Designing a nanobody against Ac120

The surface covered by this binder is a helical face of Ac120, a protein from an unclassified Alphabaculovirus. Hydrophobic and aromatic side chains lie along it, with charged residues among them. The binder is a nanobody of 115 residues, and the target sequence may represent just one domain.

Target sequence: MNRSVERKEAVYLAQTFEAIGYISRAIECYTMAINFSSDANHNDIEMYKQKILDLRAKKMGESKKQQRNLNSFVLIR

Starting nanobody: QVQLVESGGALVQPGGSLRLSCAASGFTFGPAVFRWYRQAPGKEREWVAGMRVLDDDTSYEDSVKGRFTISRDDARNTVYLQMNSLKPEDTAVYYCNVLTAGQYWGQGTQVTVSS

Here is the predicted structure of the unmutated complex.
């Protein structure tokens, strides 16, 4: 099964969600990138794992600072 | 919730053309990739084409490059797959899919290419 395209799409989404501050969604997308990866991608997998750890640490810091409703995201109609 | 409904599948002769539609209902929330997959009898589902929502960047599986075109109509909230120069090996159920922080699938539409 060729999953190289799916892995690259997941990374694209992870980076995009990270850039707009949607940390939980970015973590989900890096997790998908790992799931679409093979042994041939071992350096990339290590990078994705490190990104997830960094994002989890960032999320813990933001949760302590922001205990308000996170409903400010604008829905596109 | 996001729902995807494919249509346009038909029986066509080799060399023919067909346009598939994928109508999305609900709202698109931020970054996403629209994709078409296909599954031929007895085979695994395979990726065919993709389009990034934010910049409209497109990509295609090698065997369909130059023959298939993914596009969208924002006013109709619909994604299309234009299939030209159809071959018997294109026979499959075609699925619309959206990847975001998760995946959403349509139910599929049958394309049969046969003499």
């Amino acid at each position: 099964m060729n999953r190289s395209v799916e892995r690259k799409e997941a990374v694209y989404l992870a980076q995009t969600f990270e850039a707009i501050g949607y940390i939980s969604r970015a973590i989900e997308c890096y997790t998908m990138a790992i799931n679409f990866s093979s042994d041939a991608n071992h350096n990339d997998i290590e990078m994705y794992k490190q990104k997830i750890l960094d994002l989890r640490a960032k999320k813990m810091g933001e949760s302590k600072k922001q205990q308000r409703n996170l409903n400010s995201f604008v829905l596109i109609r | 919730q996001v729902q995807l409904v494919e249509s346009g599948g038909a029986l066509v002769q080799p060399g023919g053309s067909l346009r598939l539609s994928c109508a999305a209902s609900g709202f698109t929330f931020g970054p996403a990739v629209f994709r078409w997959y296909r599954q031929a009898p007895g085979k695994e589902r395979e990726w065919v084409a993709g389009m990034r929502v934010l910049d409209d960047d497109t990509s295609y599986e090698d065997s369909v490059k130059g023959r298939f075109t993914i596009s969208r109509d924002d006013a109709r909230n619909t994604v299309y797959l234009q299939m030209n120069s159809l071959k018997p090996e294109d026979t499959a159920v075609y699925y619309c899919n959206v990847l975001t922080a998760g995946q959403y699938w349509g139910q599929g539409t049958q394309v049969t290419v046969s003499s």

All structures and binding outcomes here come from computation, and none has been measured. Numbering runs sequentially along each chain, without an antibody numbering scheme.

The nanobody meets the target through its three binding loops, CDR1, CDR2 and CDR3, and through framework residues Tyr37 and Trp47, which contact target Glu6 and Val5 respectively. Every substitution is in the nanobody. Each mutant is made from and compared with the reference, the best design so far, which is initially the starting nanobody.

What happens with Phe27Leu and Gly50Thr? Phe27 in CDR1 has no consistent target contact, and Gly50 in CDR2 only grazes target Glu9.

Result: The mutant comes out behind in the prediction. It has no reliable binding pose, so new contacts cannot be described. Threonine adds a branched side chain where there was none, but either change could be responsible.

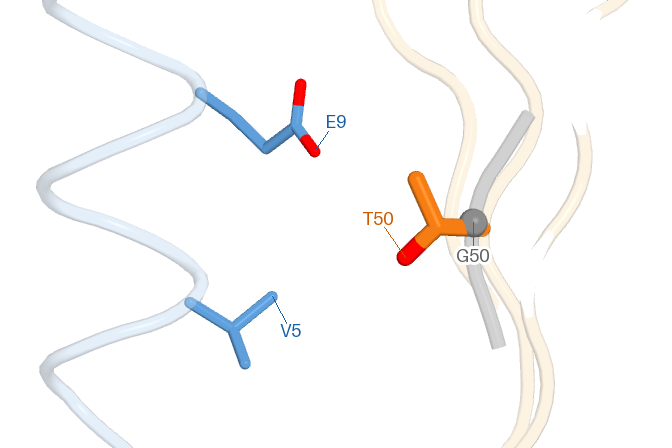
Gly50Thr near target Val5 and Glu9, with the old side chain gray, the new one orange and target residues blue, as in all close-ups. The close-ups each come from a single predicted structure, whose polar contacts are dashed; some don't hold up in repeat predictions, and the text doesn't count them.

How do Val33Leu and Gln103Asn fare? Val33 in CDR1 packs against target Glu9, Tyr12 and Leu13, while Gln103 in CDR3 brushes target Phe36.

Result: Predicted binding is weaker, and the nanobody cannot be placed with confidence. The longer leucine may fit poorly in the space valine fills, though its effect is not isolated.

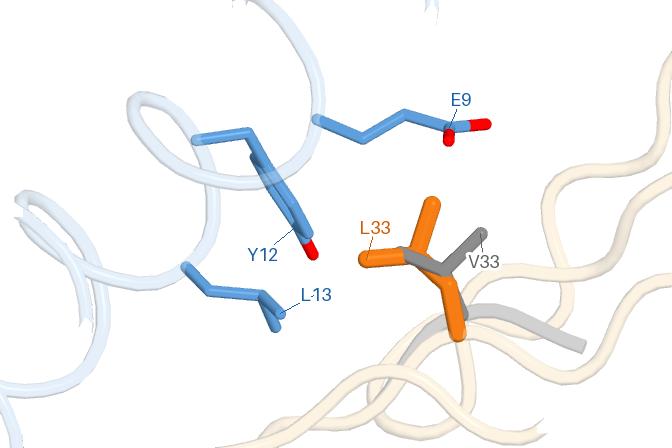
Val33Leu beside target Glu9, Tyr12 and Leu13.

What follows from Phe29Ile, Ala32Met and Arg52Thr? In CDR1, Phe29 makes no lasting contact and Ala32 lightly touches target Leu13. Arg52 in CDR2 lies against target Tyr12.

Result: Computed binding goes down, with no dependable pose. Threonine may be too short to replace arginine along the tyrosine ring, or methionine may crowd CDR1.

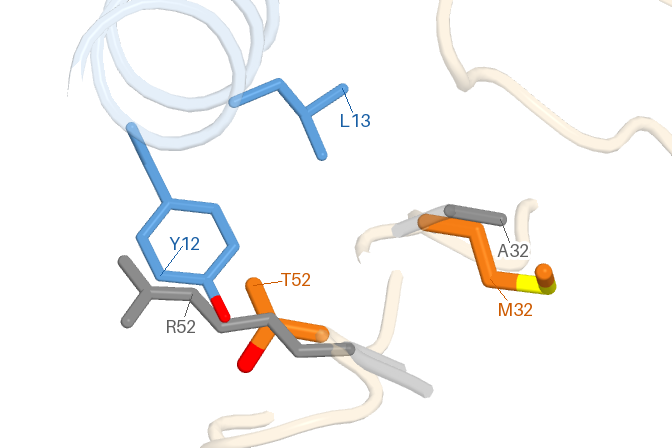
Arg52Thr and Ala32Met with target Tyr12 and Leu13.

What about two smaller CDR3 side chains, Ala101Gly and Gln103Asn? Ala101 rests on target Arg25, and Gln103 just reaches target Phe36.

Result: This mutant is predicted to bind worse, and its placement is uncertain. Glycine removes a packing methyl group and can loosen a loop, either of which might contribute.

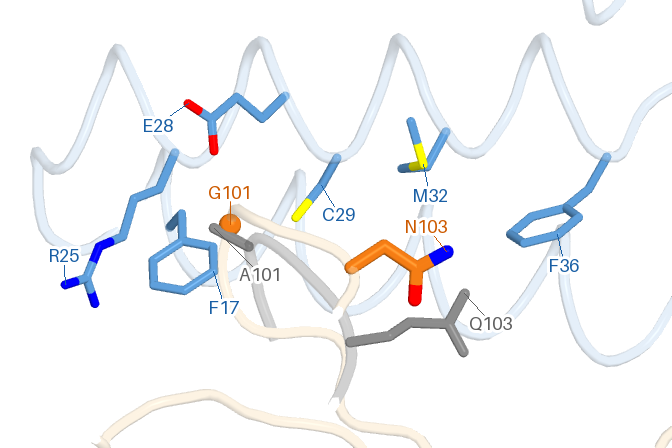
Ala101Gly and Gln103Asn near target Arg25, Glu28, Met32 and Phe36.

How does the design respond to Asp57Ala and Leu99Met? Asp57 in CDR2 has no regular target contact. Leu99 in CDR3 packs against target Glu9, Leu13 and Met32.

Result: Predicted binding is much stronger, and this mutant becomes the reference. Met99 keeps those partners and adds target Ala10 and Phe36, while Ala57 stays out of contact. The flexible, unbranched methionine probably fills this hydrophobic patch more fully, although removing the aspartate's charge could also matter.

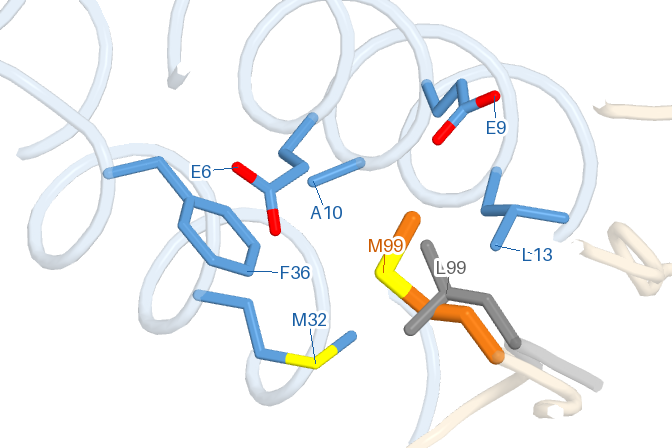
Leu99Met among target Glu9, Ala10, Leu13, Met32 and Phe36.

What do the polar substitutions Leu54Glu and Ala101Ser do? Leu54 in CDR2 skims target Tyr12 and Thr16. In this reference, Ala101 packs against target Arg25 and Glu28.

Result: Computed binding is about the same, and the reference stays. Glu54 forms a hydrogen bond to Tyr12, and Ser101 keeps the packing and adds one to Glu28. Such bonds may only repay the cost of taking polar groups out of water.

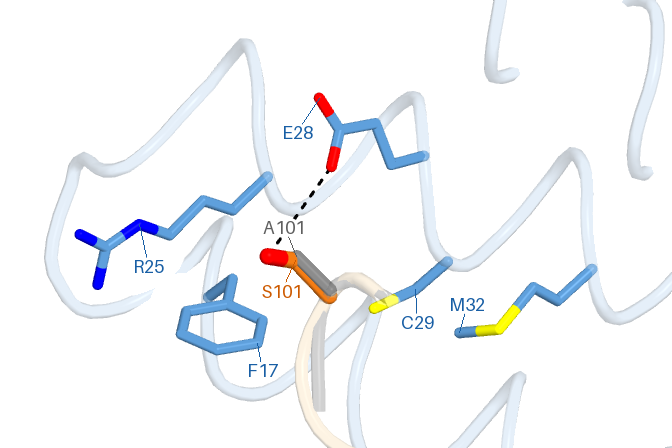
Ala101Ser near target Phe17, Arg25 and Glu28.

And Ala101Ser together with Pro31Ala and Ser59Asn? Pro31 in CDR1 sits against target Thr16, Phe17 and Ile20. Ser59 in CDR2 grazes target Glu9, and Ala101 meets target Arg25 and Glu28.

Result: The combination is expected to hurt binding. Ser101 again bonds to Glu28, but Asn59 has no stable contact and Ala31 retains only Phe17. Losing the proline ring, which supplies both surface and rigidity, is a plausible cause.

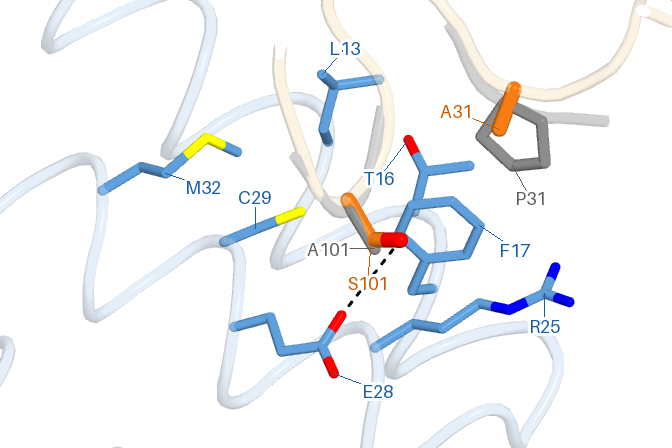
Ala101Ser and Pro31Ala with target Thr16, Phe17, Arg25 and Glu28.

Where do Arg52Ala, Ser59Pro and Thr100Asn lead? Arg52 covers target Tyr12, and Ser59 is marginally in touch with target Glu9. Thr100 in CDR3 lightly contacts target Leu13, Phe17, Cys29 and Met32.

Result: The mutant falls far behind in the prediction and has no trustworthy pose. Alanine offers Tyr12 little surface, proline can distort the backbone, and asparagine brings an amide into nonpolar surroundings. Any of these could contribute.

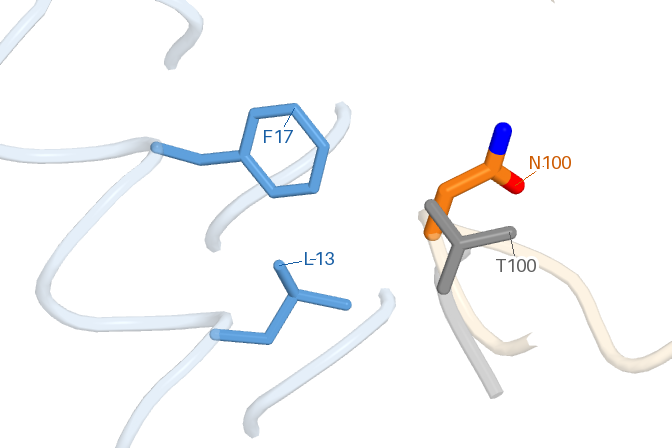
Thr100Asn near target Leu13 and Phe17.

What is the effect of the aromatic pair Val33Tyr and Arg52Trp? Both existing residues pack against target Tyr12, and Val33 also meets target Glu9 and Leu13.

Result: Computed binding drops sharply, and no clear pose emerges. Two large rings may be more than the space around Tyr12 can hold.

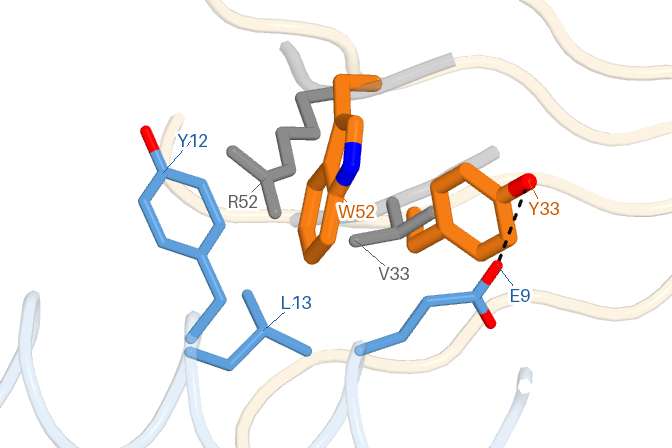
Val33Tyr and Arg52Trp around target Glu9, Tyr12 and Leu13.

How do Arg52Tyr, Met99Leu and Ala101Gly compare? Arg52 contacts target Tyr12, Met99 spans target Glu9, Ala10, Leu13, Met32 and Phe36, and Ala101 touches target Arg25 and Glu28.

Result: Predicted binding is much weaker, without a credible pose. Restoring leucine presumably gives up methionine's reach, but the other two positions also contact the target and may share the blame.

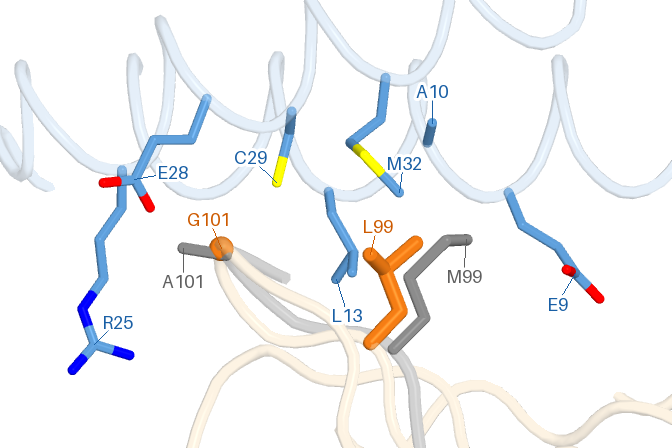
Met99Leu and Ala101Gly with target Ala10, Leu13, Arg25, Glu28 and Met32.

What happens when CDR3 takes Ala101Tyr and Gly102Lys? Ala101 lies on target Arg25 and Glu28, while Gly102 brushes target Glu28 and Met32.

Result: The mutant comes out ahead in the prediction and is the new reference. Tyr101 packs against target Phe17 and Arg25, and Lys102 only grazes Met32. A ring suits both aromatic and arginine neighbors, so tyrosine is the likelier contributor, though the pair is not separated.

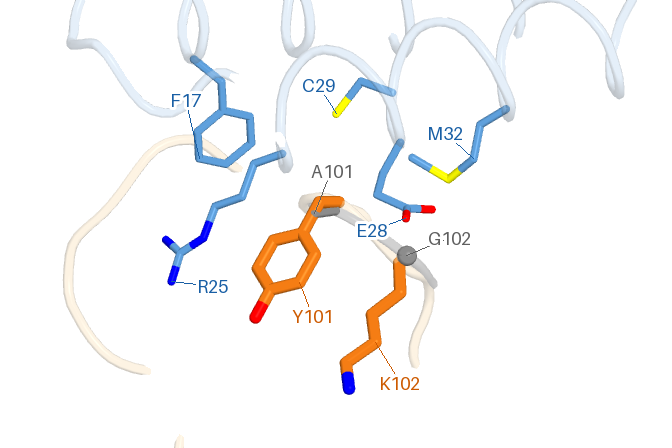
Ala101Tyr and Gly102Lys near target Phe17, Arg25, Glu28 and Met32.

What comes of Arg35Lys, Met99Phe and Lys102Leu? Arg35 in CDR1 now forms salt bridges with target Glu6 and Glu9 and packs against the latter. Met99 fills the patch around target Leu13, Met32 and Phe36, and Lys102 skims Met32.

Result: This mutant is predicted to bind far worse. Lys35 keeps only the Glu9 salt bridge. Phe99 has the same partners as methionine, Leu102 loses contact, and binder Gln103 gains packing against Met32. Lysine probably cannot span both glutamates as arginine's broad charged group does, and the rigid Phe99 ring may fit less comfortably.

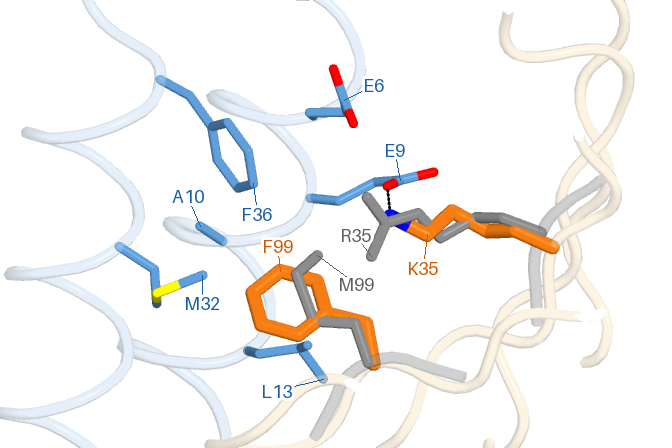
Met99Phe and Arg35Lys with target Glu6, Glu9, Leu13, Met32 and Phe36.

How about Arg52Leu and Thr100Ser? Arg52 rests against target Tyr12, and Thr100 sits at the edge of contact with target Leu13, Phe17, Cys29 and Met32.

Result: Computed binding goes down. Both new residues keep the old partners, but binder Val33 loses Tyr12. Binder Arg35 trades its Glu6 salt bridge for simple packing and stops packing against Glu9. A small shift across the interface may therefore be the cause.

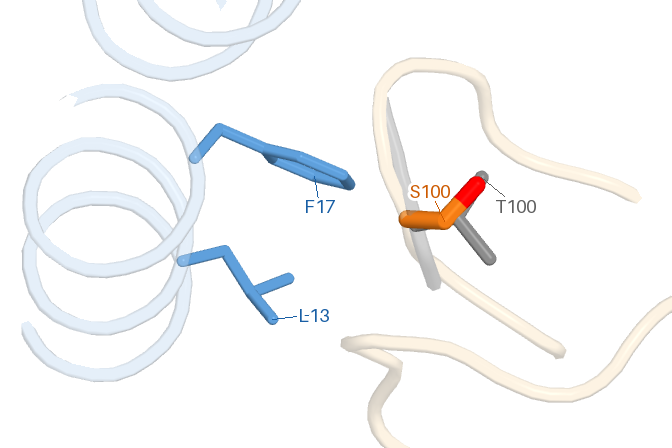
Thr100Ser beside target Leu13 and Phe17.

What do Pro31Ala and Ala32Ile do in CDR1? Pro31 packs against target Thr16, Phe17 and Ile20, and Ala32 scarcely reaches target Leu13.

Result: The pair is expected to hurt binding badly. Ala31 again holds only Phe17, and Ile32 makes no more contact than alanine did. The same lost packing in both Pro31Ala mutants suggests that proline matters, while isoleucine may add strain.

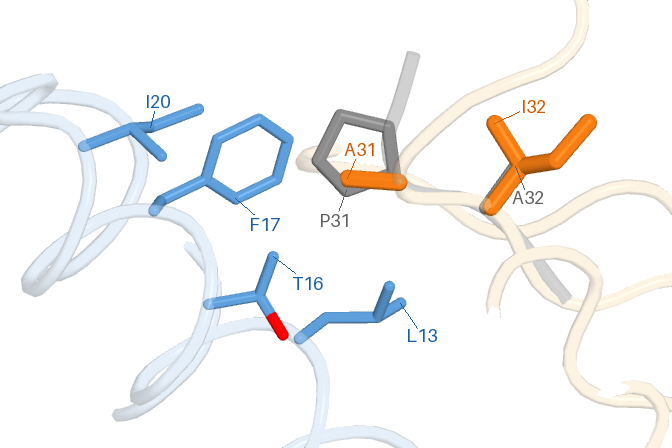
Pro31Ala and Ala32Ile near target Leu13, Thr16, Phe17 and Ile20.

How do Phe29Tyr, Thr100Ile and Lys102Leu fare? Phe29 has no persistent contact. Thr100 brushes target Leu13, Phe17, Cys29 and Met32, and Lys102 brushes Met32.

Result: Predicted binding is stronger, and all three substitutions pass into the new reference. Ile100 packs against Phe17, which binder Tyr101 gives up. Tyr29 remains out of contact, and Leu102 only grazes Met32. Isoleucine keeps threonine's branching without its hydroxyl, which likely suits this nonpolar spot, though it is not tested alone.

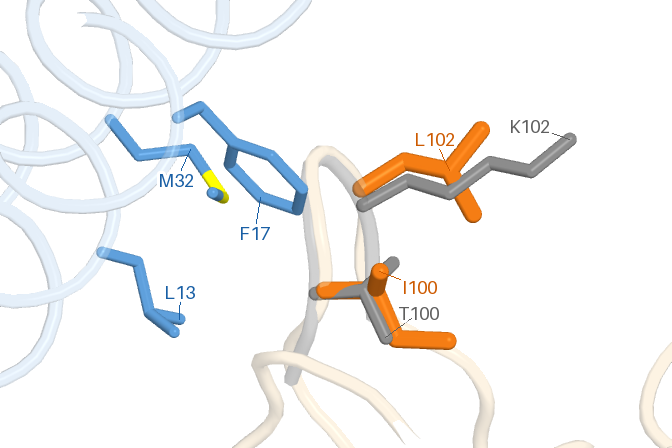
Thr100Ile and Lys102Leu with target Leu13, Phe17 and Met32.

What follows from Arg35Glu and Arg52Ser? Arg35 pairs with target Glu6 and Glu9, and Arg52 lies along target Tyr12.

Result: The mutant comes out far behind in the prediction, with no reliable placement. A negative charge facing those glutamates would be expected to repel them, and serine offers little to the tyrosine ring.

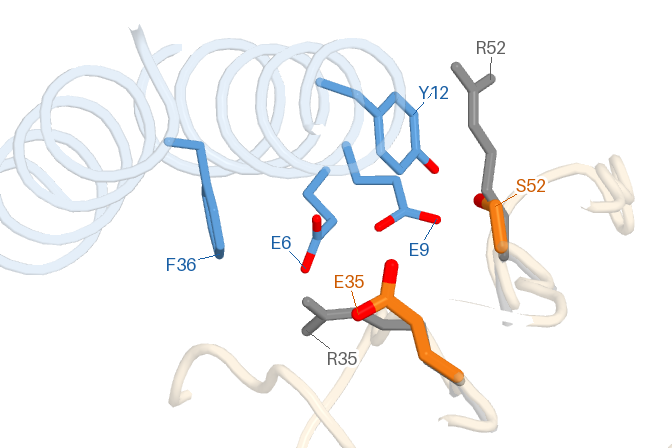
Arg35Glu and Arg52Ser, superimposed on the reference pose, near target Glu6, Glu9 and Tyr12.

What is the effect of Val33Asp and Tyr101Leu? Val33 nestles among target Glu9, Tyr12 and Leu13. Tyr101 now packs against target Arg25 and Glu28.

Result: Computed binding falls steeply, and the pose is unresolved. Aspartate would put a charge into a largely nonpolar contact beside an acidic residue, while leucine lacks a flat ring to lay against Arg25.

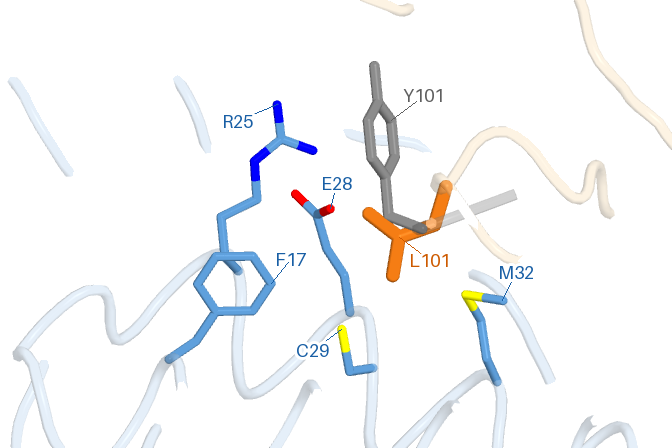
Tyr101Leu near target Phe17, Arg25 and Glu28.

And what of Pro31Asp with Val33Leu? In this reference, Pro31 contacts target Thr16 and Phe17, and Val33 contacts target Glu9, Tyr12 and Leu13.

Result: The mutant is predicted to bind much worse and cannot be confidently positioned. Aspartate is a poor chemical match for Phe17, and leucine may again be the wrong shape for valine's space.

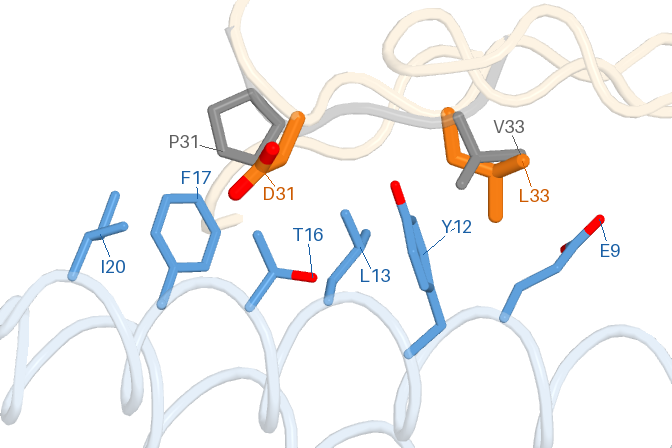
Val33Leu and Pro31Asp, superimposed on the reference pose, with target Tyr12, Leu13, Thr16 and Phe17.

What happens with Gly50Thr and Tyr101Phe? Gly50 just touches target Glu9, and Tyr101 lies against target Arg25 and Glu28.

Result: Predicted binding is weaker, so the reference stands. Phe101 keeps tyrosine's partners. Thr50 packs against Glu9 and hydrogen bonds to it, but binder Arg35 loses its Glu6 salt bridge. Threonine may disturb that charged network, though the missing tyrosine hydroxyl could also count.

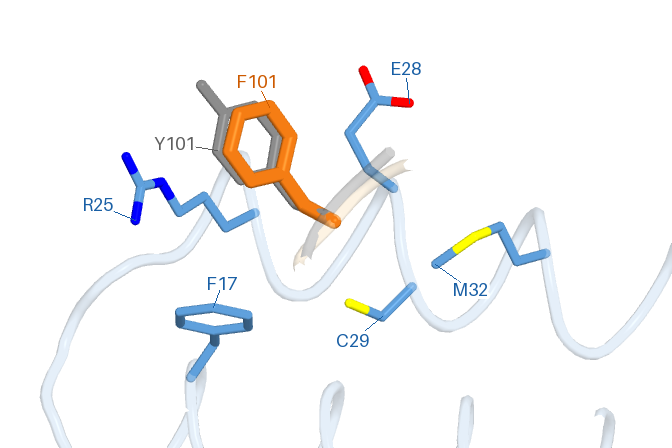
Tyr101Phe beside target Phe17, Arg25 and Glu28.

The best design overall carries Phe29Tyr, Asp57Ala, Leu99Met, Thr100Ile, Ala101Tyr and Gly102Leu. It is predicted to bind far better than the starting nanobody, and its interface is modelled with confidence.

Final nanobody: QVQLVESGGALVQPGGSLRLSCAASGFTYGPAVFRWYRQAPGKEREWVAGMRVLDDATSYEDSVKGRFTISRDDARNTVYLQMNSLKPEDTAVYYCNVMIYLQYWGQGTQVTVSS

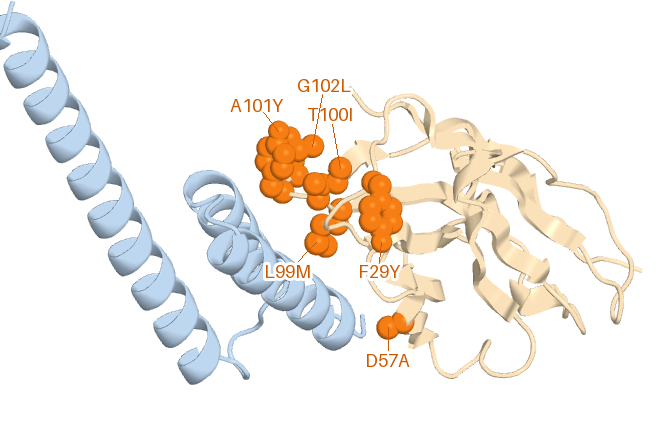
The whole final complex, with the target pale blue, the binder pale orange and side chains that differ from the start as orange spheres.

What does this target want from a binder? Substitutions always come in groups here, so preferences at single positions are inferences. In CDR3, the predictions favor a flexible hydrophobic methionine at 99 for target Ala10, Leu13, Met32 and Phe36, a nonpolar isoleucine at 100 for target Phe17, and tyrosine at 101 for target Arg25 and Glu28.

Elsewhere they favor keeping Pro31 against target Thr16 and Phe17, compact Val33 against target Glu9, Tyr12 and Leu13, and positively charged Arg35 between target Glu6 and Glu9. Every mutant that replaces the long Arg52 beside target Tyr12 comes out behind in the prediction. Framework Tyr37 and Trp47 retain their contacts with target Glu6 and Val5, but alternatives are untested.

The predictions argue against acidic residues at binder positions 31, 33 and 35, extra bulk at 32, 33 and 50, and glycine at 101. They favor close nonpolar packing and intact salt bridges over added hydrogen bonds, which bring no computed gain in these mutants.